Designing a nanobody against a Shewanella peptidase-domain protein

The target is a peptidase S24/S26A/S26B/S26C domain-containing protein from Shewanella.

Target sequence: MFGINLYRVAGASMQPRIPAGSFVLCMSAFHRTRLKVGEIYLFDHPRLGELIKTLVKIDSAGNLWFKGENNTSISSQGMGPIRSGRVIGKVTLIISA

Starting nanobody, numbered sequentially along the chain: QVQLVESGGGSVQAGGSLRLSCAASGSISSFDMLGWYRQAPGKQRELVAAILVRGITLYADFVKGRFTISRDNAKNTVYLQMNSLKPEDTAVYYCKAQRALGGEPPRTYDYWGQGTQVTVSS

Folding the sequences together gives this model.
């Protein structure tokens, strides 16, 4: 990914924050040491592939924990801890459907 | 399969202007992002400018108002007007078109041109 990519979010797991059918702009030029709870990231889950979810916790070991915005999403527990090196980009713009 | 062909590159003195064109083999109205990137020797390819859905435009900070991206859907062509060129703008310029597909995982189809050389002499 060269700096930016535009993705279409088809699923409902990020509603209402990202309505299904919305576009999100994803920027790879971010500082991995500046990951912020409450922000939305694209990451490569070791089992599930690429996901767009909300960062909800950075634990004392530096692991990242994500969730969707509603009960239709896989839970944070189900996703498990994510290493920061798996973060692909930061969602910086939501273009709502 | 969409092909993108850049043209309009060349050599120019510092302070000069060039207009790059990117002709697509198919309709550009179907893409969700159209953009220009550049790559100088020994550097990574970097965004210069993009047009997104709803006509949203983005410019890299180094552009500083000197470049303008535009499109002509009837001609299936994307343009980059480059004014006040500096030697540091010397690079190969690439056109990119992207279709954003929904799904889990989210996917894109990316199409790249082969590039056009821009050389700015002091």
């Amino acid at each position: 990914m060269f700096g930016i990519n535009l993705y279409r979010v088809a699923g409902a797991s990020m509603q209402p924050r990202i309505p299904a059918g919305s576009f999100v702009l994803c920027m790879s030029a971010f500082h991995r040491t500046r990951l912020k709870v409450g922000e939305i990231y694209l990451f490569d889950h070791p089992r599930l592939g690429e996901l767009i979810k909300t960062l909800v916790k950075i634990d004392s070991a530096g692991n990242l924990w994500f969730k969707g915005e509603n009960n239709t999403s896989i839970s944070s527990q189900g996703m498990g801890p994510i290493r920061s090196g798996r973060v692909i980009g930061k969602v910086t713009l939501i273009i709502s459907a | 399969q969409v092909q993108l062909v850049e043209s309009g590159g060349g050599s120019v003195q510092a302070g000069g202007s060039l207009r790059l064109s990117c002709a697509a083999s198919g309709s550009i109205s179907s893409f969700d992002m159209l953009g220009w990137y550049r790559q100088a020797p020994g550097k990574q390819r970097e965004l210069v400018a993009a047009i997104l859905v709803r006509g949203i435009t983005l410019y890299a900070d180094f552009v500083k108002g000197r470049f303008t991206i535009s499109r002509d859907n009837a001609k299936n062509t994307v343009y980059l007007q480059m004014n006040s060129l500096k030697p540091e703008d010397t690079a190969v310029y690439y056109c990119k078109a992207q279709r954003a597909l929904g799904g889990e995982p989210p996917r894109t189809y990316d199409y790249w041109g082969q590039g056009t050389q821009v050389t700015v002499s002091s």

All structures and effects on binding here are computed by a model rather than measured.

Problem: The first round makes two nanobody changes, M33L in the CDR1 loop and V53M in CDR2. Met33 rests against target Ile4 and Leu6, and Val53 against target Leu6, Phe23 and Ile95. What is the predicted binding outcome?

Solution: No meaningful shift, so the starting design remains the parent sequence, the one each round builds on. Both positions lose Leu6 but keep their other partners. Contacts also shift elsewhere, and gains such as a hydrogen bond from binder Lys96 to the target's Ile4 backbone may offset the losses.

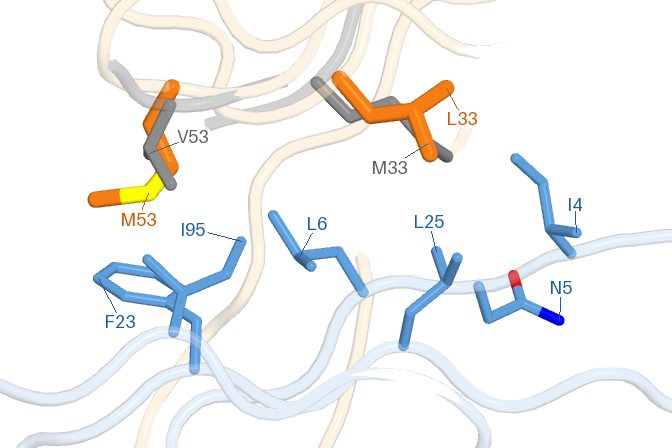
M33L and V53M, with old side chains gray and new ones orange, beside target Ile4, Leu6, Phe23 and Ile95 in blue. Each close-up shows one of several predicted models, with close polar atoms joined by dashes; the discussion ignores those that don't recur across predictions.

Problem: Gly55 in CDR2 has no lasting contact with the target. True or false: relative to the parent sequence, G55D is predicted to favor binding.

Solution: False; predicted binding is about the same, and the change is dropped. Aspartate makes no steady contact either, which probably explains why its charge matters little.

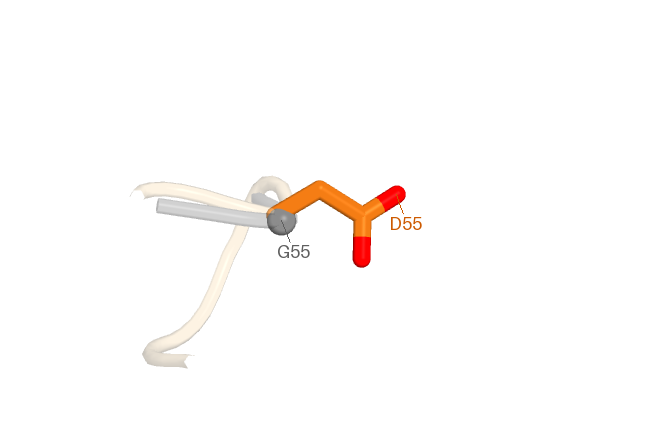
G55D, with no target residue close enough to draw.

Problem: Asp32 in CDR1 lies against target Phe23, while Arg54 in CDR2 touches target Ile95 and hydrogen-bonds to the Ser96 backbone. Does D32T with R54V tend to improve or spoil modelled binding?

Solution: The pair spoils it badly and is discarded. The model cannot place this nanobody reliably, and the effects of the two changes cannot be separated.

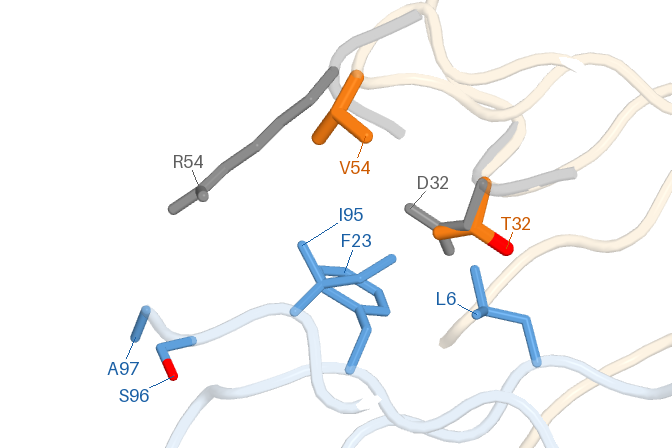
D32T and R54V overlaid on the parent's pose, near target Phe23, Ile95 and Ser96.

Problem: D32N removes the charge beside target Phe23, and P105G replaces a CDR3 proline that leans on target Glu50. Would the pair be a gain or a loss for predicted binding?

Solution: A loss, so the parent sequence stays. Asn32 still meets Phe23, and binder Pro106 picks up target Leu42, but Gly105 only grazes Glu50. Glycine may loosen a loop that proline stiffens, though either change could be responsible.

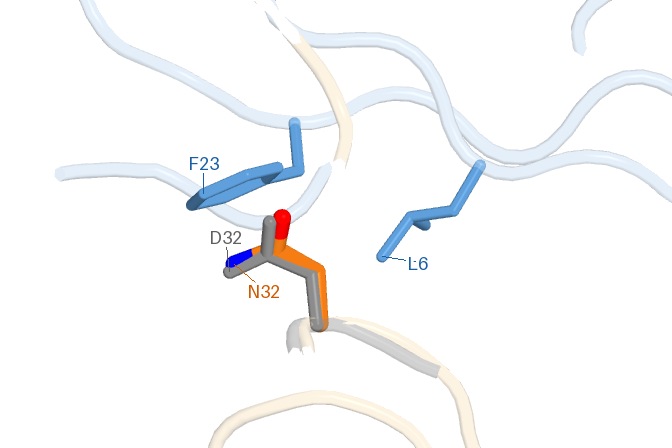
D32N beside target Leu6 and Phe23.

Problem: Ala100 in CDR3 sits against the rings of target Tyr7 and Phe23. Label A100Q as gain, loss or neutral for predicted binding.

Solution: Loss, and a large one, so alanine stays. No dependable pose emerges, perhaps because glutamine is too long and polar for the space by those rings.

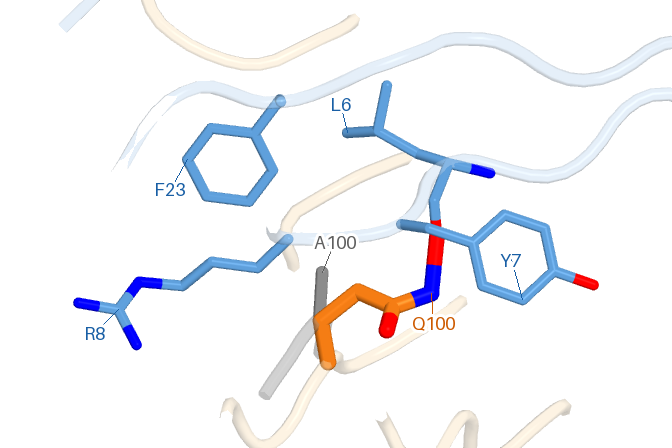
A100Q with target Tyr7, Arg8 and Phe23.

Problem: A100D puts a shorter, charged side chain at the same site by target Tyr7 and Phe23. Is it harmful or helpful to the modelled complex?

Solution: Very harmful, and it is rejected. The nanobody's placement is again uncertain. Burying a carboxylate against aromatic rings would likely cost it its contact with water for little return.

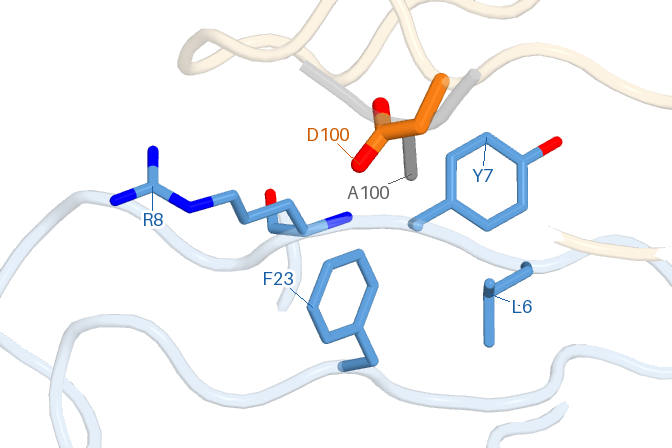
A100D with target Tyr7, Arg8 and Phe23.

Problem: A100W swaps the methyl group facing target Tyr7 and Phe23 for a large aromatic side chain. What is the computed binding outcome?

Solution: A steep reduction, leaving the parent sequence in place. There is no trustworthy pose. Aromatic rings can pack well together, so the likely obstacle is lack of room.

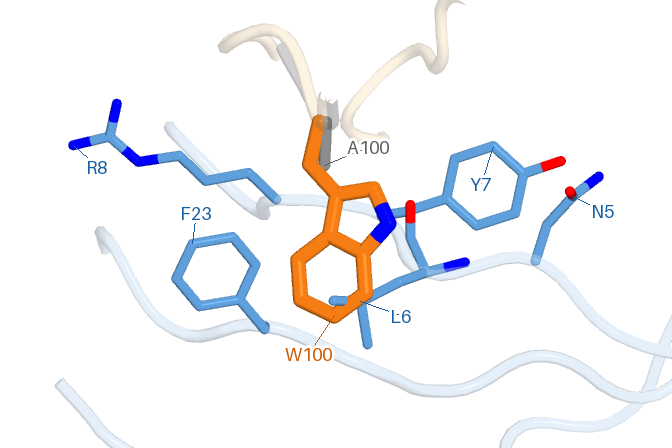
A100W overlaid on the parent's pose, near target Tyr7 and Phe23.

Problem: A100G removes the methyl that touches target Tyr7 and Phe23. True or false: this is expected to favor binding.

Solution: False; it is expected to disfavor binding, though less than the larger replacements, and is not kept. The pose is again unsettled. Taken together, the four variants suggest that alanine fills a small space snugly, whereas glycine leaves it empty or makes the loop too flexible.

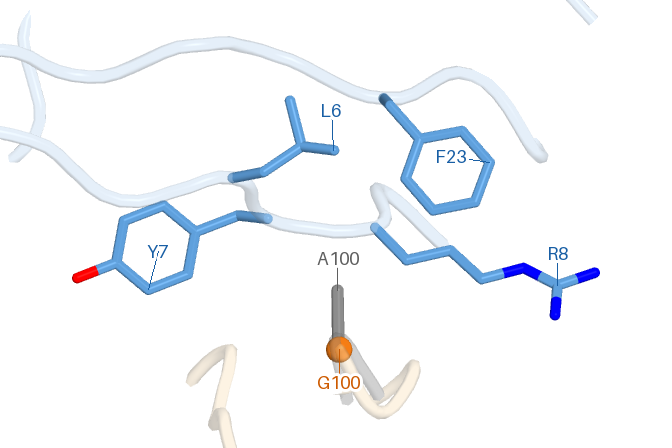
A100G with target Tyr7, Arg8 and Phe23.

Problem: Ile56 in CDR2 presses against target Ile95. Does I56A tend to improve or spoil predicted binding?

Solution: It spoils it severely, so isoleucine stays. The model finds no convincing arrangement. Alanine is probably too short to maintain this hydrophobic contact.

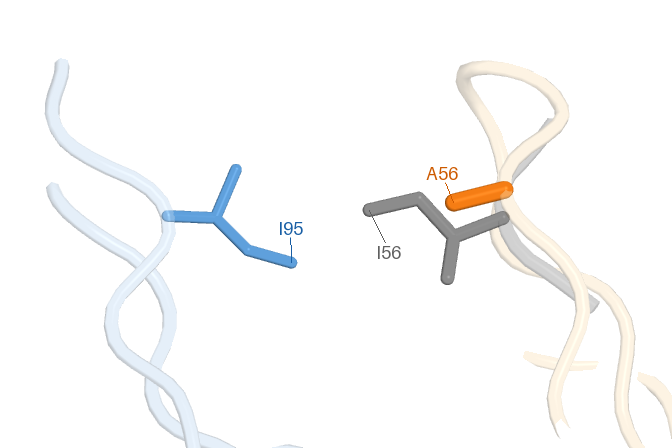
I56A beside target Ile95.

Problem: This round combines D32N, beside target Phe23, with G102L in CDR3, where glycine only brushes target Arg8 and Ala10. Would that be a gain or a loss for modelled binding?

Solution: Neither one, and the parent sequence stands. Asn32 keeps Phe23 and Leu102 settles against Arg8 and Ala10, but binder Lys96 loses its hydrogen bond to target Asn5. These effects may cancel.

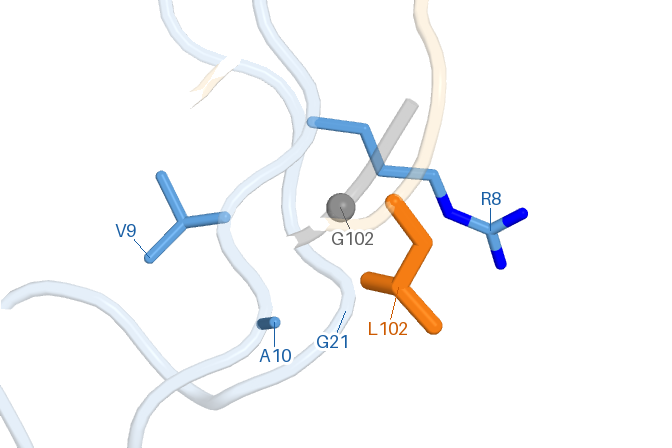
G102L with target Arg8, Val9 and Ala10.

Problem: Tyr109 in CDR3 makes no consistent contact with the target. Label Y109I as gain, loss or neutral for predicted binding.

Solution: Gain, and Y109I enters the parent sequence. Ile109 has no steady target partner either, so contacts do not explain the result. An indirect effect on loop shape is possible.

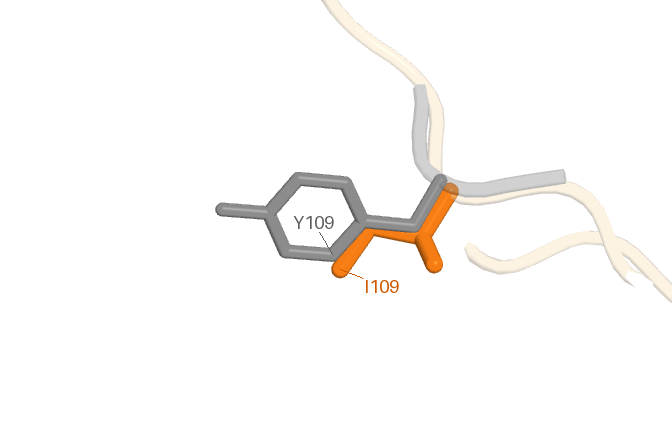
Y109I, with no target residue near enough to show.

Problem: In the current parent sequence, Leu52 in CDR2 touches target Leu25 and Ile95, and Asp110 in CDR3 just reaches target Asn5. Is L52D with D110H harmful or helpful to the modelled complex?

Solution: Strongly harmful, and both are dropped. No reliable pose results. A charge against two hydrophobic side chains is a plausible cause, but D110H may contribute.

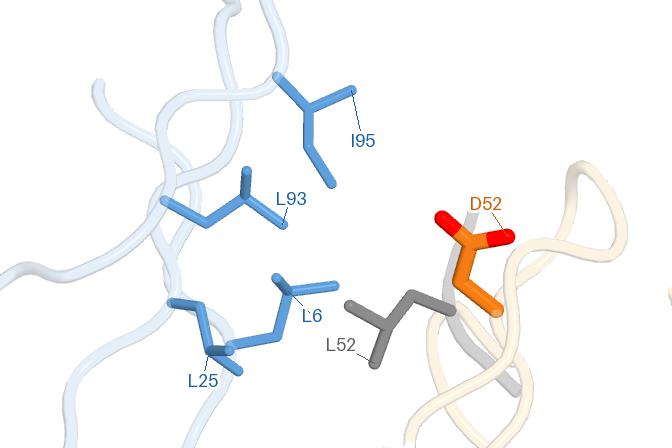
L52D overlaid on the parent's pose, near target Leu6, Leu25 and Ile95.

Problem: L52Y alone replaces the leucine next to target Leu25 and Ile95. What is the predicted binding outcome?

Solution: A large reduction, so leucine stays. The model cannot settle on a complex. Tyrosine's rigid ring or its hydroxyl may fit poorly on this aliphatic patch.

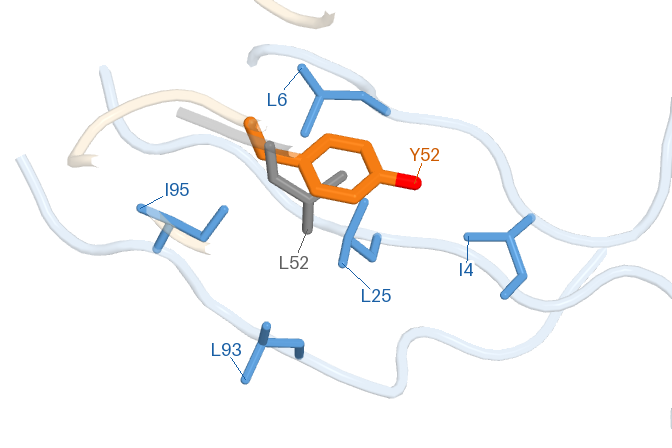
L52Y with target Leu6, Leu25 and Ile95.

Problem: In CDR3, Gln98 hydrogen-bonds to target Asn5 and the Leu6 backbone, while Gly103 skims target Arg8 and Ala10. True or false: Q98L with G103S is predicted to favor binding.

Solution: True, and both are carried forward. Leu98 gives up those hydrogen bonds for faint contact, and Ser103 still only skims its neighbors. Binder Glu104 gains a hydrogen bond to the target's Gly11 backbone, while binder Leu52 and Val53 ease away from target Ile95 and Leu6, respectively. CDR3 may be sitting differently, but the contacts give no clear explanation and neither change can be credited alone.

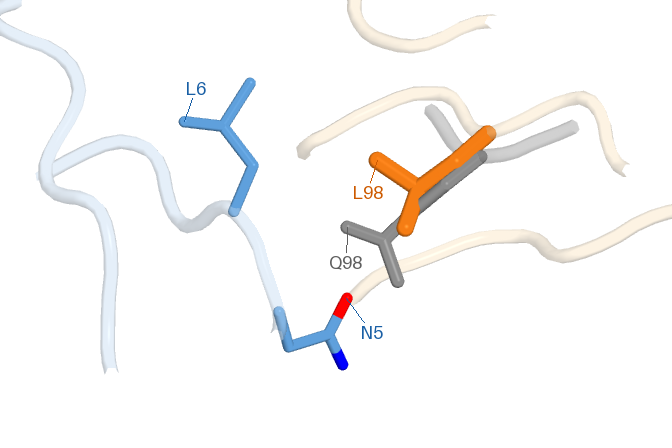
Q98L beside target Asn5 and Leu6.

Problem: Pro106 in CDR3 nestles against target Tyr7, Glu50 and Ile52. Does P106V tend to improve or spoil computed binding?

Solution: It improves it and joins the parent sequence. Valine keeps those partners and adds a backbone-to-backbone hydrogen bond with Glu50. This may be the reason, since valine has the backbone NH that proline lacks. Elsewhere, binder Tyr37 hydrogen-bonds to the target's Ile4 backbone, binder Ser103 meets target Val9, and binder Glu104 switches from target Gly11 to Ser13.

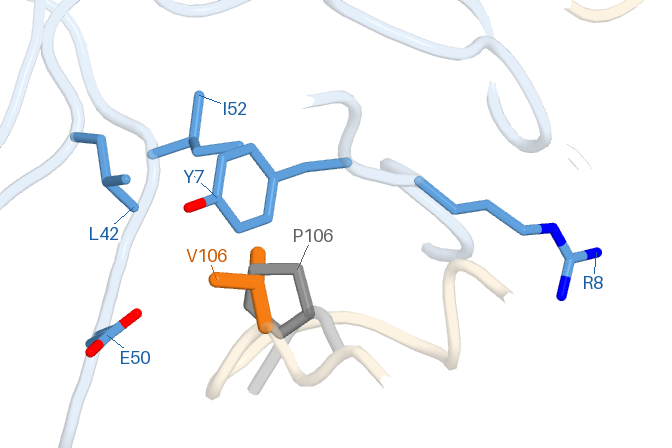
P106V with target Tyr7, Glu50 and Ile52.

Problem: Binder Gly102 still makes only glancing contact with target Arg8 and Ala10. Would G102N be a gain or a loss for predicted binding?

Solution: A gain, and it is kept. Asn102 lies against both residues, although the binder's new contacts with target Val9 and Ser13 disappear. Leucine reaches the same partners without a net gain, so a polar side chain may suit this spot better. That comparison is loose, because the leucine variant also carries D32N and has a different parent.

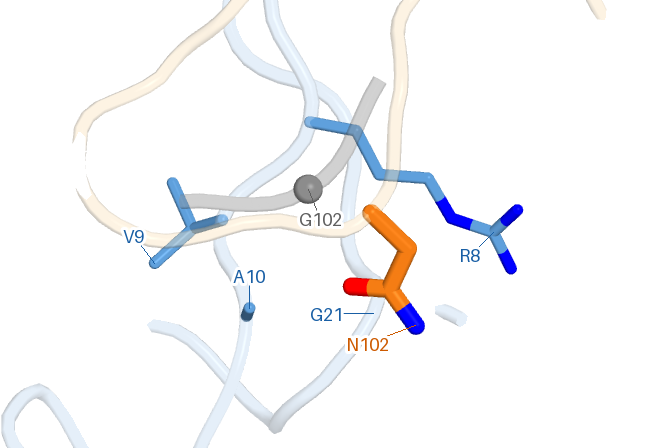
G102N with target Arg8, Val9 and Ala10.

Problem: Binder Leu52 now touches target Leu6, Leu25 and Ile95 only lightly. Label L52F as gain, loss or neutral for predicted binding.

Solution: Loss, by a wide margin, and the change is discarded. The pose becomes uncertain. Phenylalanine has no hydroxyl, so ring bulk or shape is the likelier trouble with both aromatic replacements.

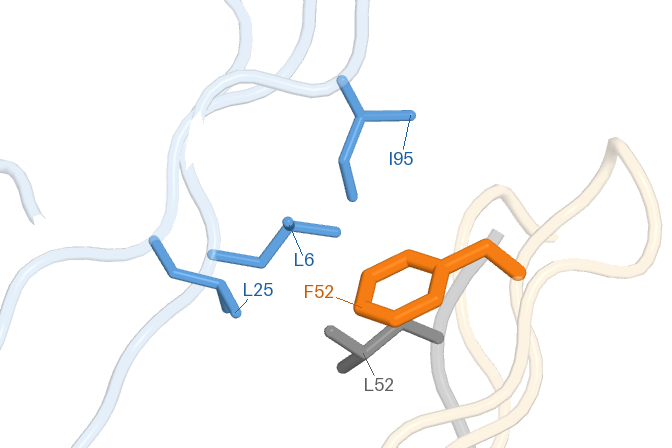
L52F with target Leu6, Leu25 and Ile95.

Problem: In CDR3, Ser103 grazes target Arg8 and Ala10, while Glu104 rests on target Leu51 and forms a salt bridge with Lys53. Is S103Y with E104Y harmful or helpful to the modelled complex?

Solution: Very harmful, so neither is adopted. No dependable structure emerges. Losing the salt bridge or crowding the loop with two rings could each account for it.

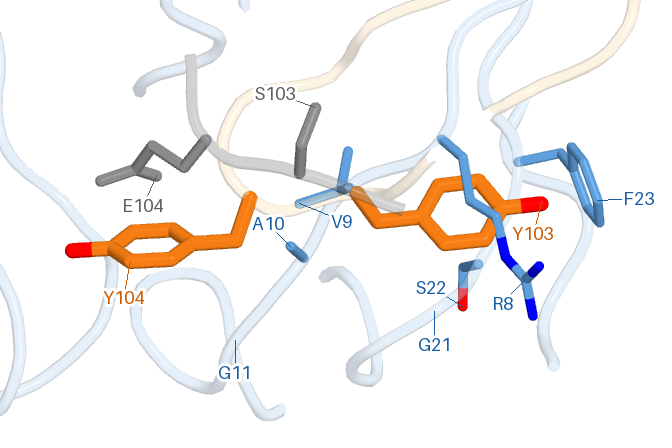
S103Y and E104Y overlaid on the parent's pose, near target Arg8, Ala10 and Gly11.

Problem: D32E lengthens the binder side chain beside target Phe23 while keeping its charge. What is the predicted binding outcome?

Solution: A sharp reduction, so aspartate stays. The nanobody can no longer be placed with confidence. Asparagine, which matches aspartate in size, preserves the Phe23 contact in both variants that carry it, so length may matter more than charge.

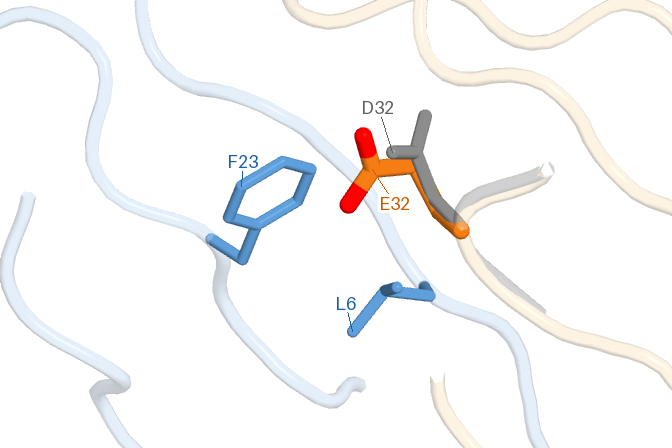
D32E overlaid on the parent's pose, near target Leu6 and Phe23.

The best design carries Q98L, G102N, G103S, P106V and Y109I, all in CDR3. Its predicted binding is far better than the starting nanobody's, and its interface is modelled with confidence.

Final sequence: QVQLVESGGGSVQAGGSLRLSCAASGSISSFDMLGWYRQAPGKQRELVAAILVRGITLYADFVKGRFTISRDNAKNTVYLQMNSLKPEDTAVYYCKALRALNSEPVRTIDYWGQGTQVTVSS

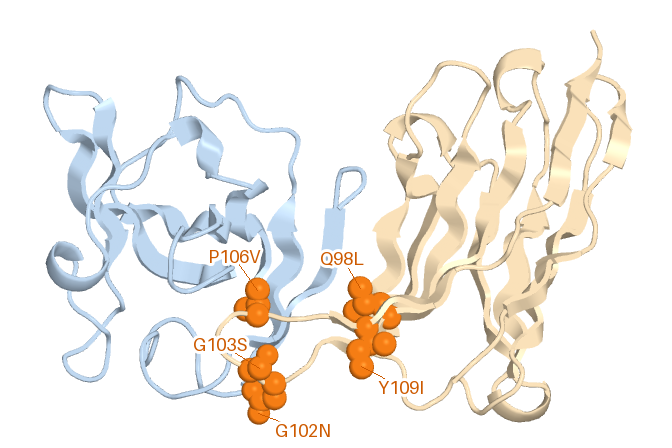
The final complex, with the target pale blue, the binder pale orange and the changed side chains as orange spheres.

The predictions favor a binder that covers the target's hydrophobic face with mostly nonpolar side chains. Binder Val53 and Ile56 meet target Ile95, with Val53 also reaching Phe23. Binder Met33, Leu47 and Leu58 cover target Leu6, Ile4 and Leu25, respectively, and framework Tyr37, Arg45 and Trp112 gather around target Phe2.

In CDR3, they favor alanine at 100 against target Tyr7 and Phe23, asparagine at 102 against target Arg8 and Ala10, and valine at 106 for both packing and a backbone hydrogen bond to target Glu50. Binder Glu104, paired with target Lys53, and binder Pro105 look worth keeping, though neither is tested alone. Isoleucine at 109 and the Leu98 and Ser103 pair are favored for less clear reasons.

The predictions argue against making binder Ala100 larger or smaller, trimming Ile56 to alanine, lengthening Asp32, or replacing Leu52 with an aromatic ring or, less certainly, a charge.